The target is a bacterial DUF433 domain-containing protein.

Target sequence: MPAVQTGYEHISLDDRKVPIIAGTTMKVVELVQEKIAYGWSAEELHFQHPSLTLGQIYSALAYYADHHDEFDGKIEKVMESVDAMRRSAGPSPLLQRLKAKGLL

Starting minibinder sequence: NPPPPGASLRERLRSAFDYAREAILEVLENGSPPYQAFIKKHPEAVRPVLNRMLKDGEISRAEFDRIKAVMR

Predicted structure:
């Protein structure tokens, strides 16, 4: 079964029960991460994602608001995994070259 | 550098986005297997960055498609 209805217009669950904007490949968490990282409003998100409608964006934000603790906890666990991978990976050769040239 | 312990979710997320950009560039230049592994494991952190890099002209459509193929 592909998508499962959530009771939010424009928001469905994919086959792994991940909230997505229906009819797109965009996961709600992807939009939420940009909102958190940059403090963007729905209108700023729309400017950044002109292929999405405001209805889709507001539905995603409403879904996030109603599941806020679950989303933030999930994002935090992902960040812990990212940080663990960063610690084990060592310095980036590309980043080191850019730092050495003063371009960062 | 990863953010310090106790950093806010916003700070950690911005740092992760910076790392995702680094990983994308490393894969495009060198094919680097550890960065390919990161891209495969954390597509939700990578995809917003990848989309922005294309929109801003930092990478080409061909480069974008190469990273999308890694994410599959």
């Amino acid at each position: 079964m592909p998508a499962v209805q959530t009771g939010y217009e424009h928001i469905s669950l994919d086959d792994r029960k991940v909230p997505i904007i229906a009819g797109t490949t965009m996961k709600v968490v992807e939009l939420v991460q940009e909102k958190i990282a940059y403090g963007w409003s729905a209108e700023e998100l729309h400017f950044q994602h002109p292929s999405l409608t405001l209805g889709q964006i507001y539905s995603a934000l409403a879904y996030y608001a109603d599941h806020h603790d679950e989303f933030d906890g999930k994002i935090e666990k992902v960040m812990e995994s990212v940080d663990a991978m960063r610690r084990s990976a060592g310095p980036s050769p590309l980043l080191q070259r850019l730092k050495a040239k003063g371009l960062l | 550098n990863p953010p310090p312990p106790g950093a806010s979710l916003r700070e950690r997320l911005r740092s992760a986005f910076d790392y995702a950009r680094e990983a994308i560039l490393e894969v495009l230049e060198n094919g680097s297997p550890p960065y390919q592994a990161f891209i495969k494991k954390h597509p939700e952190a990578v995809r917003p960055v990848l989309n922005r890099m294309l929109k801003d002209g930092e990478i080409s459509r061909a480069e974008f498609d190469r990273i999308k193929a890694v994410m599959r």

All structures and binding outcomes described here are computational predictions, and none comes from an assay.

The first mutant changes binder asparagine 51 to arginine and, by prediction, looks like a better binder than the starting design. The asparagine, in helix 3, has no lasting contact with the target. Arginine lies against target Met26 and forms a salt bridge with target Glu30, so its combination of reach and positive charge probably accounts for the gain. Arg51 is carried forward.

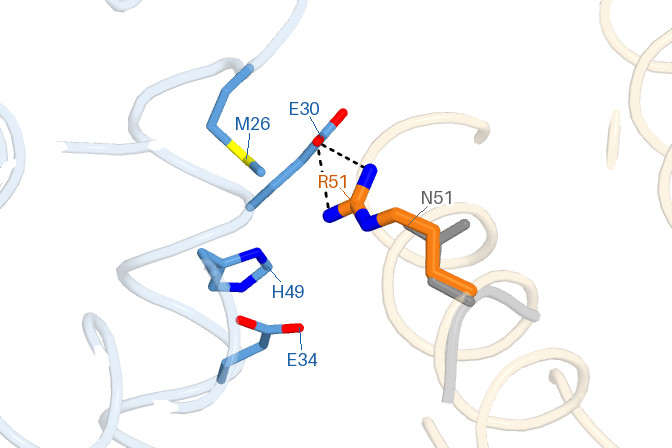
Asparagine 51 to arginine, with the old side chain in gray, the new one in orange, and target Met26, Glu30, Glu34 and His49 in blue. Only one of the repeated predictions is pictured each time, with dashes for its possible hydrogen bonds; the description keeps to bonds found in a majority of the models.

Relative to the best design so far, changing asparagine 1 to glutamine does not appreciably alter the predicted association. The binder's terminal residue gives up a backbone hydrogen bond to target Arg86 and now only grazes it, which suggests that this bond contributes little. Asn1 stays.

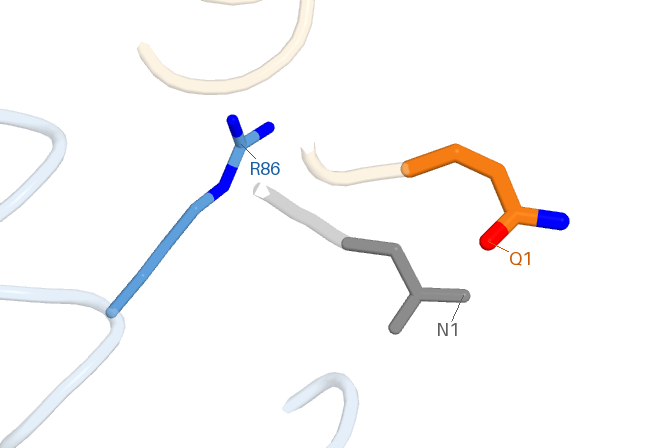
Asparagine 1 to glutamine, beside target Arg86.

The next mutant, leucine 13 to glutamate, is predicted to bind more weakly than the best design so far. From helix 1, the leucine nestles among target Gln33, Ile36, Ala37 and Ile75. Glutamate hydrogen-bonds to target Gln33 and touches Met79, but loses both isoleucines. The hydrogen bond probably cannot repay the cost of stripping water from a charge in such nonpolar surroundings. Leu13 is retained.

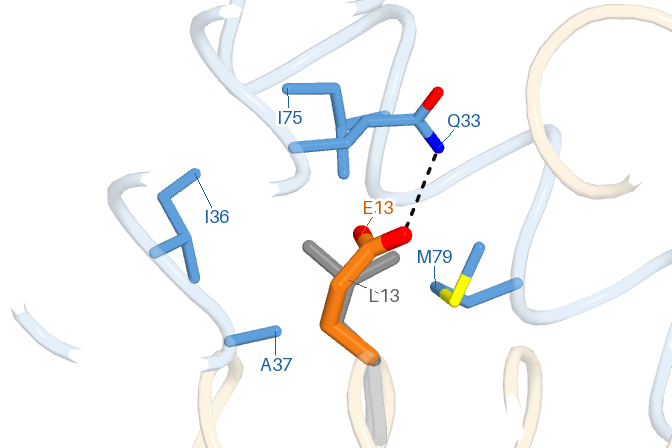
Leucine 13 to glutamate, among target Gln33, Ile36, Ala37, Ile75 and Met79.

Introducing the substitution glutamate 29 to lysine leaves the computed affinity essentially unchanged. The glutamate, in helix 1, rests on target Leu94 and pairs with Arg97, whereas lysine keeps no steady hold on either. A salt bridge can be worth little when water solvates both partners well, which may be the case here. The substitution is not kept.

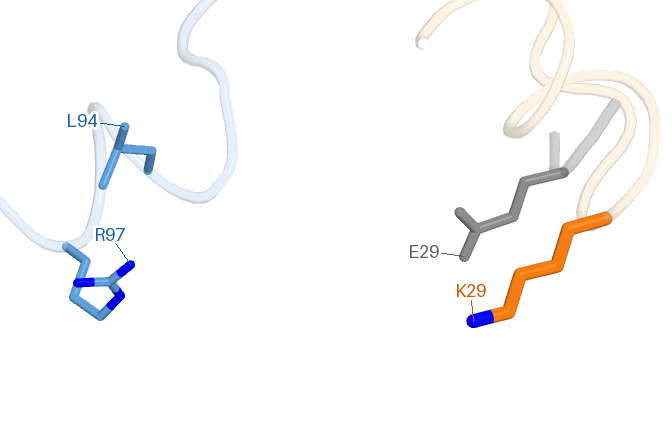
Glutamate 29 to lysine, with target Leu94 and Arg97.

For asparagine 1 to serine together with tyrosine 35 to phenylalanine, binding is expected to hold. Serine preserves the backbone hydrogen bond to target Arg86. In binder helix 2, phenylalanine keeps the tyrosine's contact with target Pro93 and adds Ser92, suggesting that the ring can serve without its hydroxyl. Neither substitution is adopted.

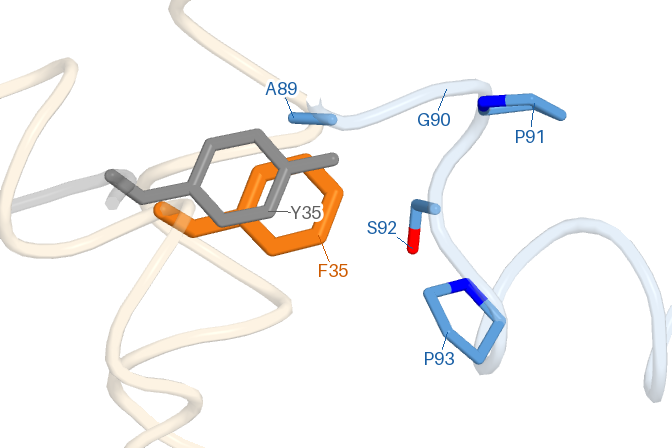
Tyrosine 35 to phenylalanine, beside the target stretch from Ala89 to Pro93.

Think of arginine 10 to alanine with arginine 14 to lysine as a neutral pair for predicted binding. These helix 1 arginines hydrogen-bond to the target backbone, at Ile36 and Ala37 respectively. Both bonds disappear, although the alanine touches target Ile36 and the lysine stays against Ala37. The bonds seem dispensable, perhaps because water can replace them. With no gain from the change, both arginines remain.

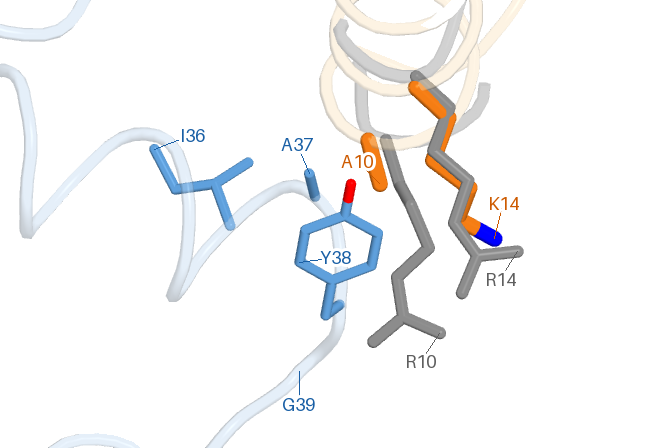
Arginine 10 to alanine and arginine 14 to lysine, with target Ile36, Ala37, Tyr38 and Gly39.

The mutant combining leucine 13 to lysine with arginine 52 to tyrosine looks, in the prediction, like a far worse binder than the best design so far. Lysine hydrogen-bonds to target Gln33 but loses Ile75 and brings a charge into a largely nonpolar site. In binder helix 3, the tyrosine keeps the arginine's contacts with target Tyr38 and Trp40, while exchanging a hydrogen bond to Gln48 for one to Glu34. The earlier glutamate result casts suspicion on the lysine, but the two effects are not separated. Both substitutions are dropped.

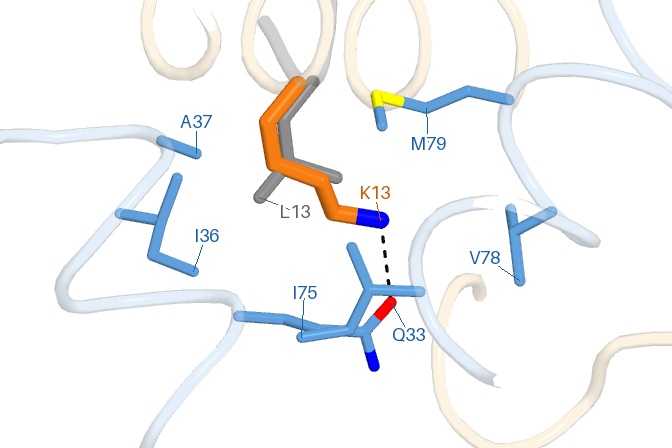
Leucine 13 to lysine, among target Gln33, Ile36, Ala37, Ile75, Val78 and Met79.

Relative to the best design so far, arginine 12 to lysine with arginine 52 to tyrosine weakens the predicted association. In helix 1, lysine reproduces the arginine's salt bridge to target Glu76 and its contact with Met79. The tyrosine sits as before, and removing a positive charge near target Glu34 is a plausible cost, though the lysine may contribute too. The milder loss here suggests that binder Lys13 adds its own penalty in the preceding mutant. Neither substitution is kept.

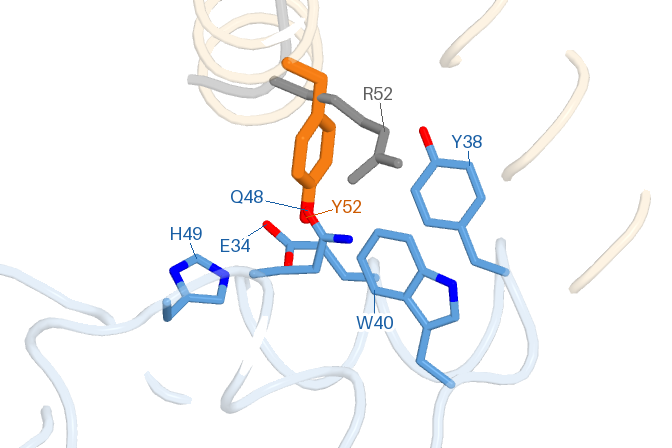
Arginine 52 to tyrosine, with target Glu34, Tyr38, Trp40, Gln48 and His49.

With arginine 12 to phenylalanine, the binder is modelled as binding more weakly than the best design so far. The ring still meets target Met79 but cannot form the salt bridge to Glu76. Nonpolar contact alone seems a poor replacement for a positive charge beside this acidic stretch of target helix. Arg12 stays.

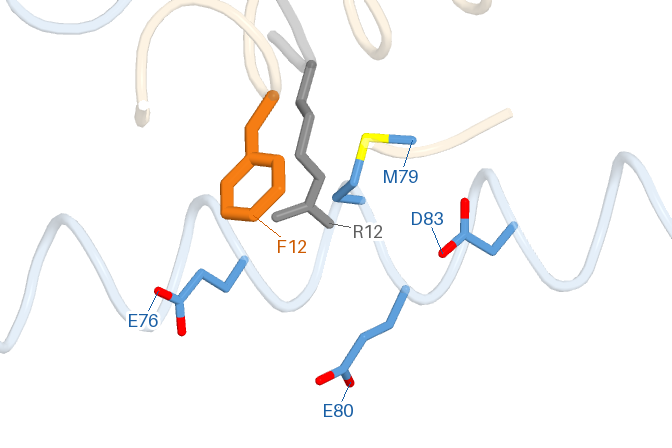
Arginine 12 to phenylalanine, with target Glu76, Met79, Glu80 and Asp83.

Introducing the substitution glutamate 29 to glutamine leaves the predicted affinity about where it is. The neutral amide lets go of target Leu94 and Arg97, just as lysine does. Since both removing and reversing the charge are tolerated, this binder position appears to carry little of the interface. Glu29 remains.

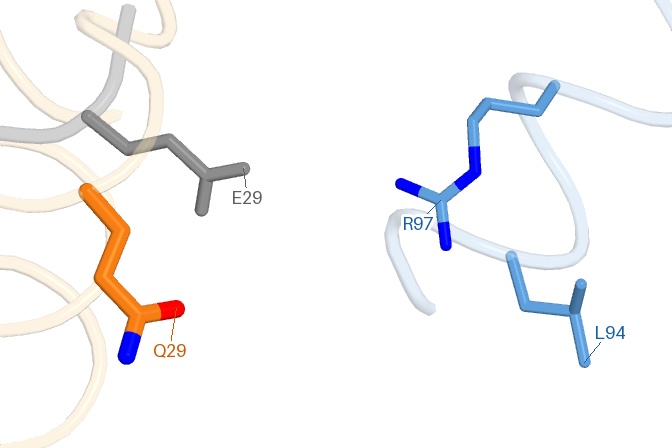
Glutamate 29 to glutamine, with target Leu94 and Arg97.

For lysine 41 to alanine, the expectation is that binding stays level. The lysine, in helix 2, only brushes target Ser81, and alanine settles against target Met85. There is little to lose, and a methyl group apparently adds little in return. The substitution is not carried forward.

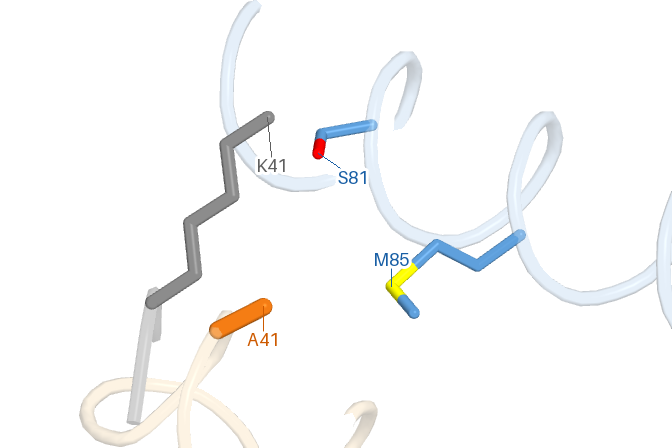
Lysine 41 to alanine, near target Ser81 and Met85.

Phenylalanine 38 to methionine can be thought of as neutral for computed binding. The helix 2 ring leans on target Val82, and methionine keeps that contact while also reaching Met85. A flexible nonpolar chain seems to cover this patch about as well as an aromatic ring. Phe38 is retained.

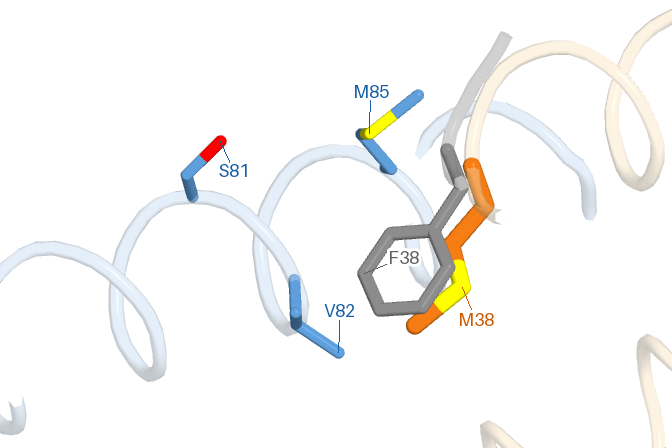
Phenylalanine 38 to methionine, with target Ser81, Val82 and Met85.

The mutant carrying asparagine 30 to aspartate and arginine 51 to lysine looks, by prediction, like a worse binder than the best design so far. In helix 1, aspartate turns a glancing contact with target Arg97 into a salt bridge. Lysine, however, hardly reaches target Met26 and Glu30, both of which the arginine engages. Read alongside the first mutant, this suggests that position 51 needs arginine's length and broad guanidinium group as well as its charge, although the lysine is not tested alone. Both substitutions are set aside.

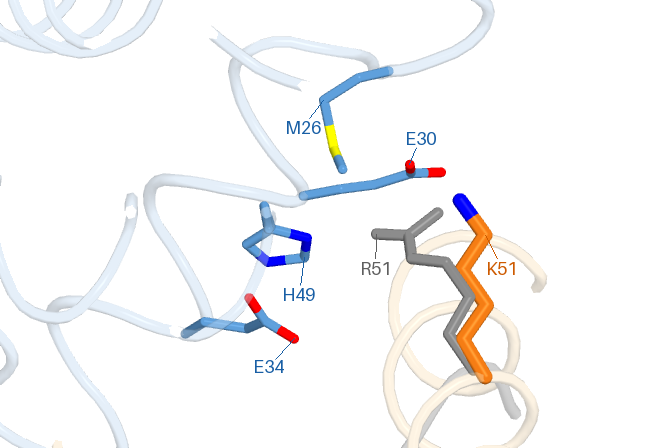
Arginine 51 to lysine, with target Met26, Glu30, Glu34 and His49.

Relative to the best design so far, asparagine 1 to glycine with glutamate 44 to aspartate strengthens the predicted association. Glycine keeps the backbone hydrogen bond to target Arg86. In binder helix 3, aspartate retains the glutamate's packing against target Lys27 and Val29, its salt bridge to Lys27 and its backbone hydrogen bond to Gln33. It also lies near the like-charged target Glu30, which would normally be unfavorable. The contacts do not explain the gain, and neither substitution can take the credit alone. Both are carried forward.

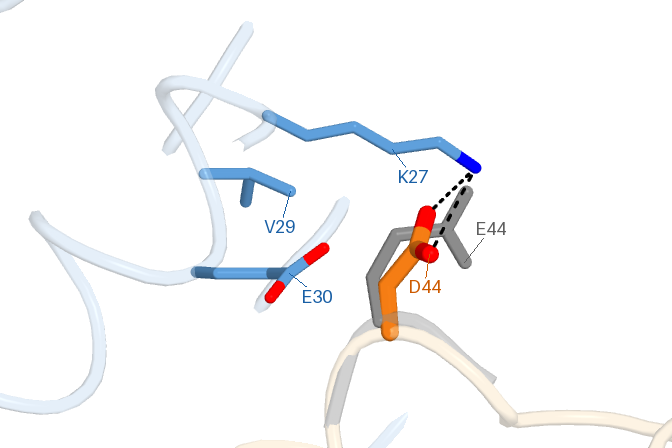
Glutamate 44 to aspartate, with target Lys27, Val29 and Glu30.

Another mutant pairs proline 2 to tyrosine with leucine 13 to tryptophan. It is predicted to bind far more weakly than the best design so far. In the binder's opening loop, tyrosine loses the proline's contact with target Arg86, and the neighboring glycine loses its hydrogen bond there. Tryptophan keeps most of the leucine's partners but not target Met79. The bulky ring may fit this site poorly, or the loop may suffer without its rigid proline, or both. Neither substitution is kept.

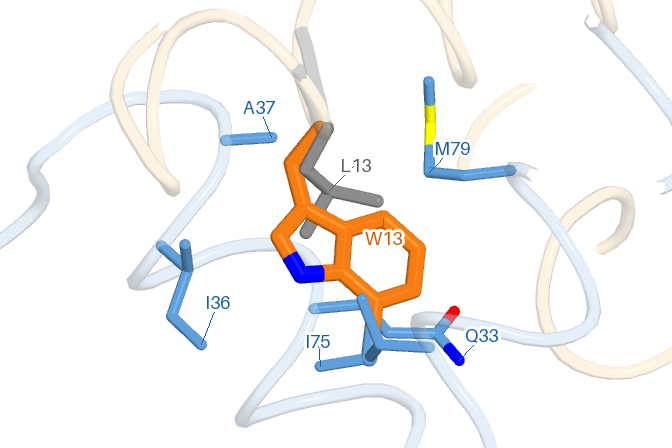
Leucine 13 to tryptophan, among target Gln33, Ile36, Ala37, Ile75 and Met79.

Introducing the substitution histidine 42 to phenylalanine increases the predicted affinity over the best design so far. From the loop between binder helices 2 and 3, histidine touches target Val78 and hydrogen-bonds to Ser81. Phenylalanine gives up that bond but stays against both residues and extends to target Val82 and Met85. Covering more of this mostly nonpolar helix face probably outweighs the lost polar interaction. Phe42 is adopted.

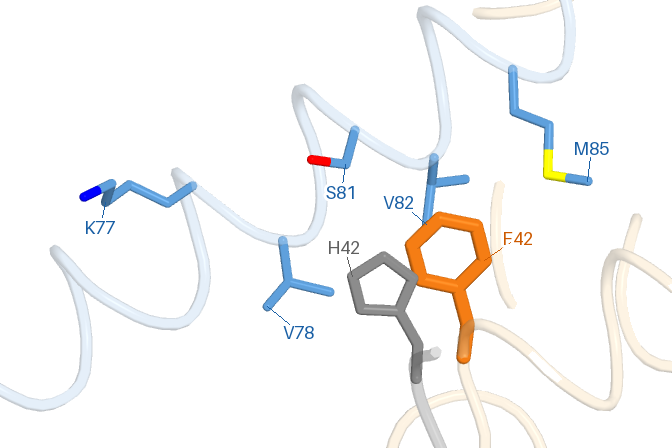
Histidine 42 to phenylalanine, with target Lys77, Val78, Ser81, Val82 and Met85.

The best design overall combines asparagine 1 to glycine, histidine 42 to phenylalanine, glutamate 44 to aspartate and asparagine 51 to arginine. It is predicted to bind far better than the starting design, and its interface is modelled with confidence.

Final sequence: GPPPPGASLRERLRSAFDYAREAILEVLENGSPPYQAFIKKFPDAVRPVLRRMLKDGEISRAEFDRIKAVMR

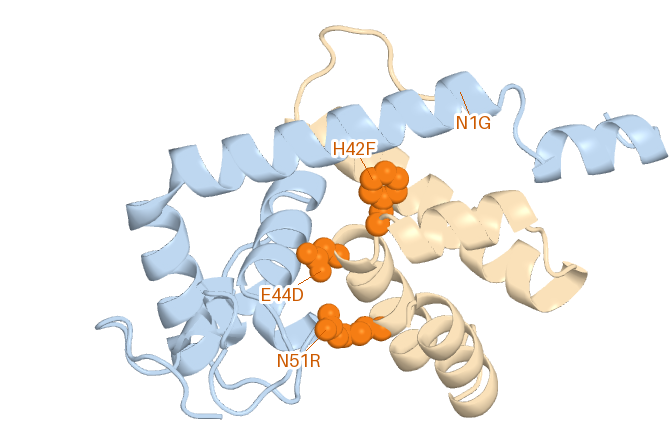
The whole final complex, with the target in pale blue, the binder in pale orange and the side chains that differ from the start as orange spheres.

Against this target, the predictions favor well-fitted nonpolar side chains supported by suitably placed arginines. Leucine is preferred at binder position 13, facing target Ile36, Ala37, Ile75 and Met79. The target helix face from Val78 to Met85 favors phenylalanine at binder position 42 and accepts phenylalanine or methionine at 38. Arginine is favored at binder position 51, where it reaches target Met26 and Glu30. It is also the safest choice at position 12, although its salt bridge to target Glu76 is absent from the final model, and, less certainly, at position 52 near target Glu34 and Tyr38. Binder Gly1 and Asp44 are supported only as a pair.

The substitutions tried at binder positions 10, 14, 29, 35 and 41 make little predicted difference, even when they remove a hydrogen bond or salt bridge. What the predictions discourage is a charge at position 13, an aromatic ring in place of Arg12 and, on the evidence of paired substitutions only, tyrosine at 2 or 52, tryptophan at 13 and lysine at 51.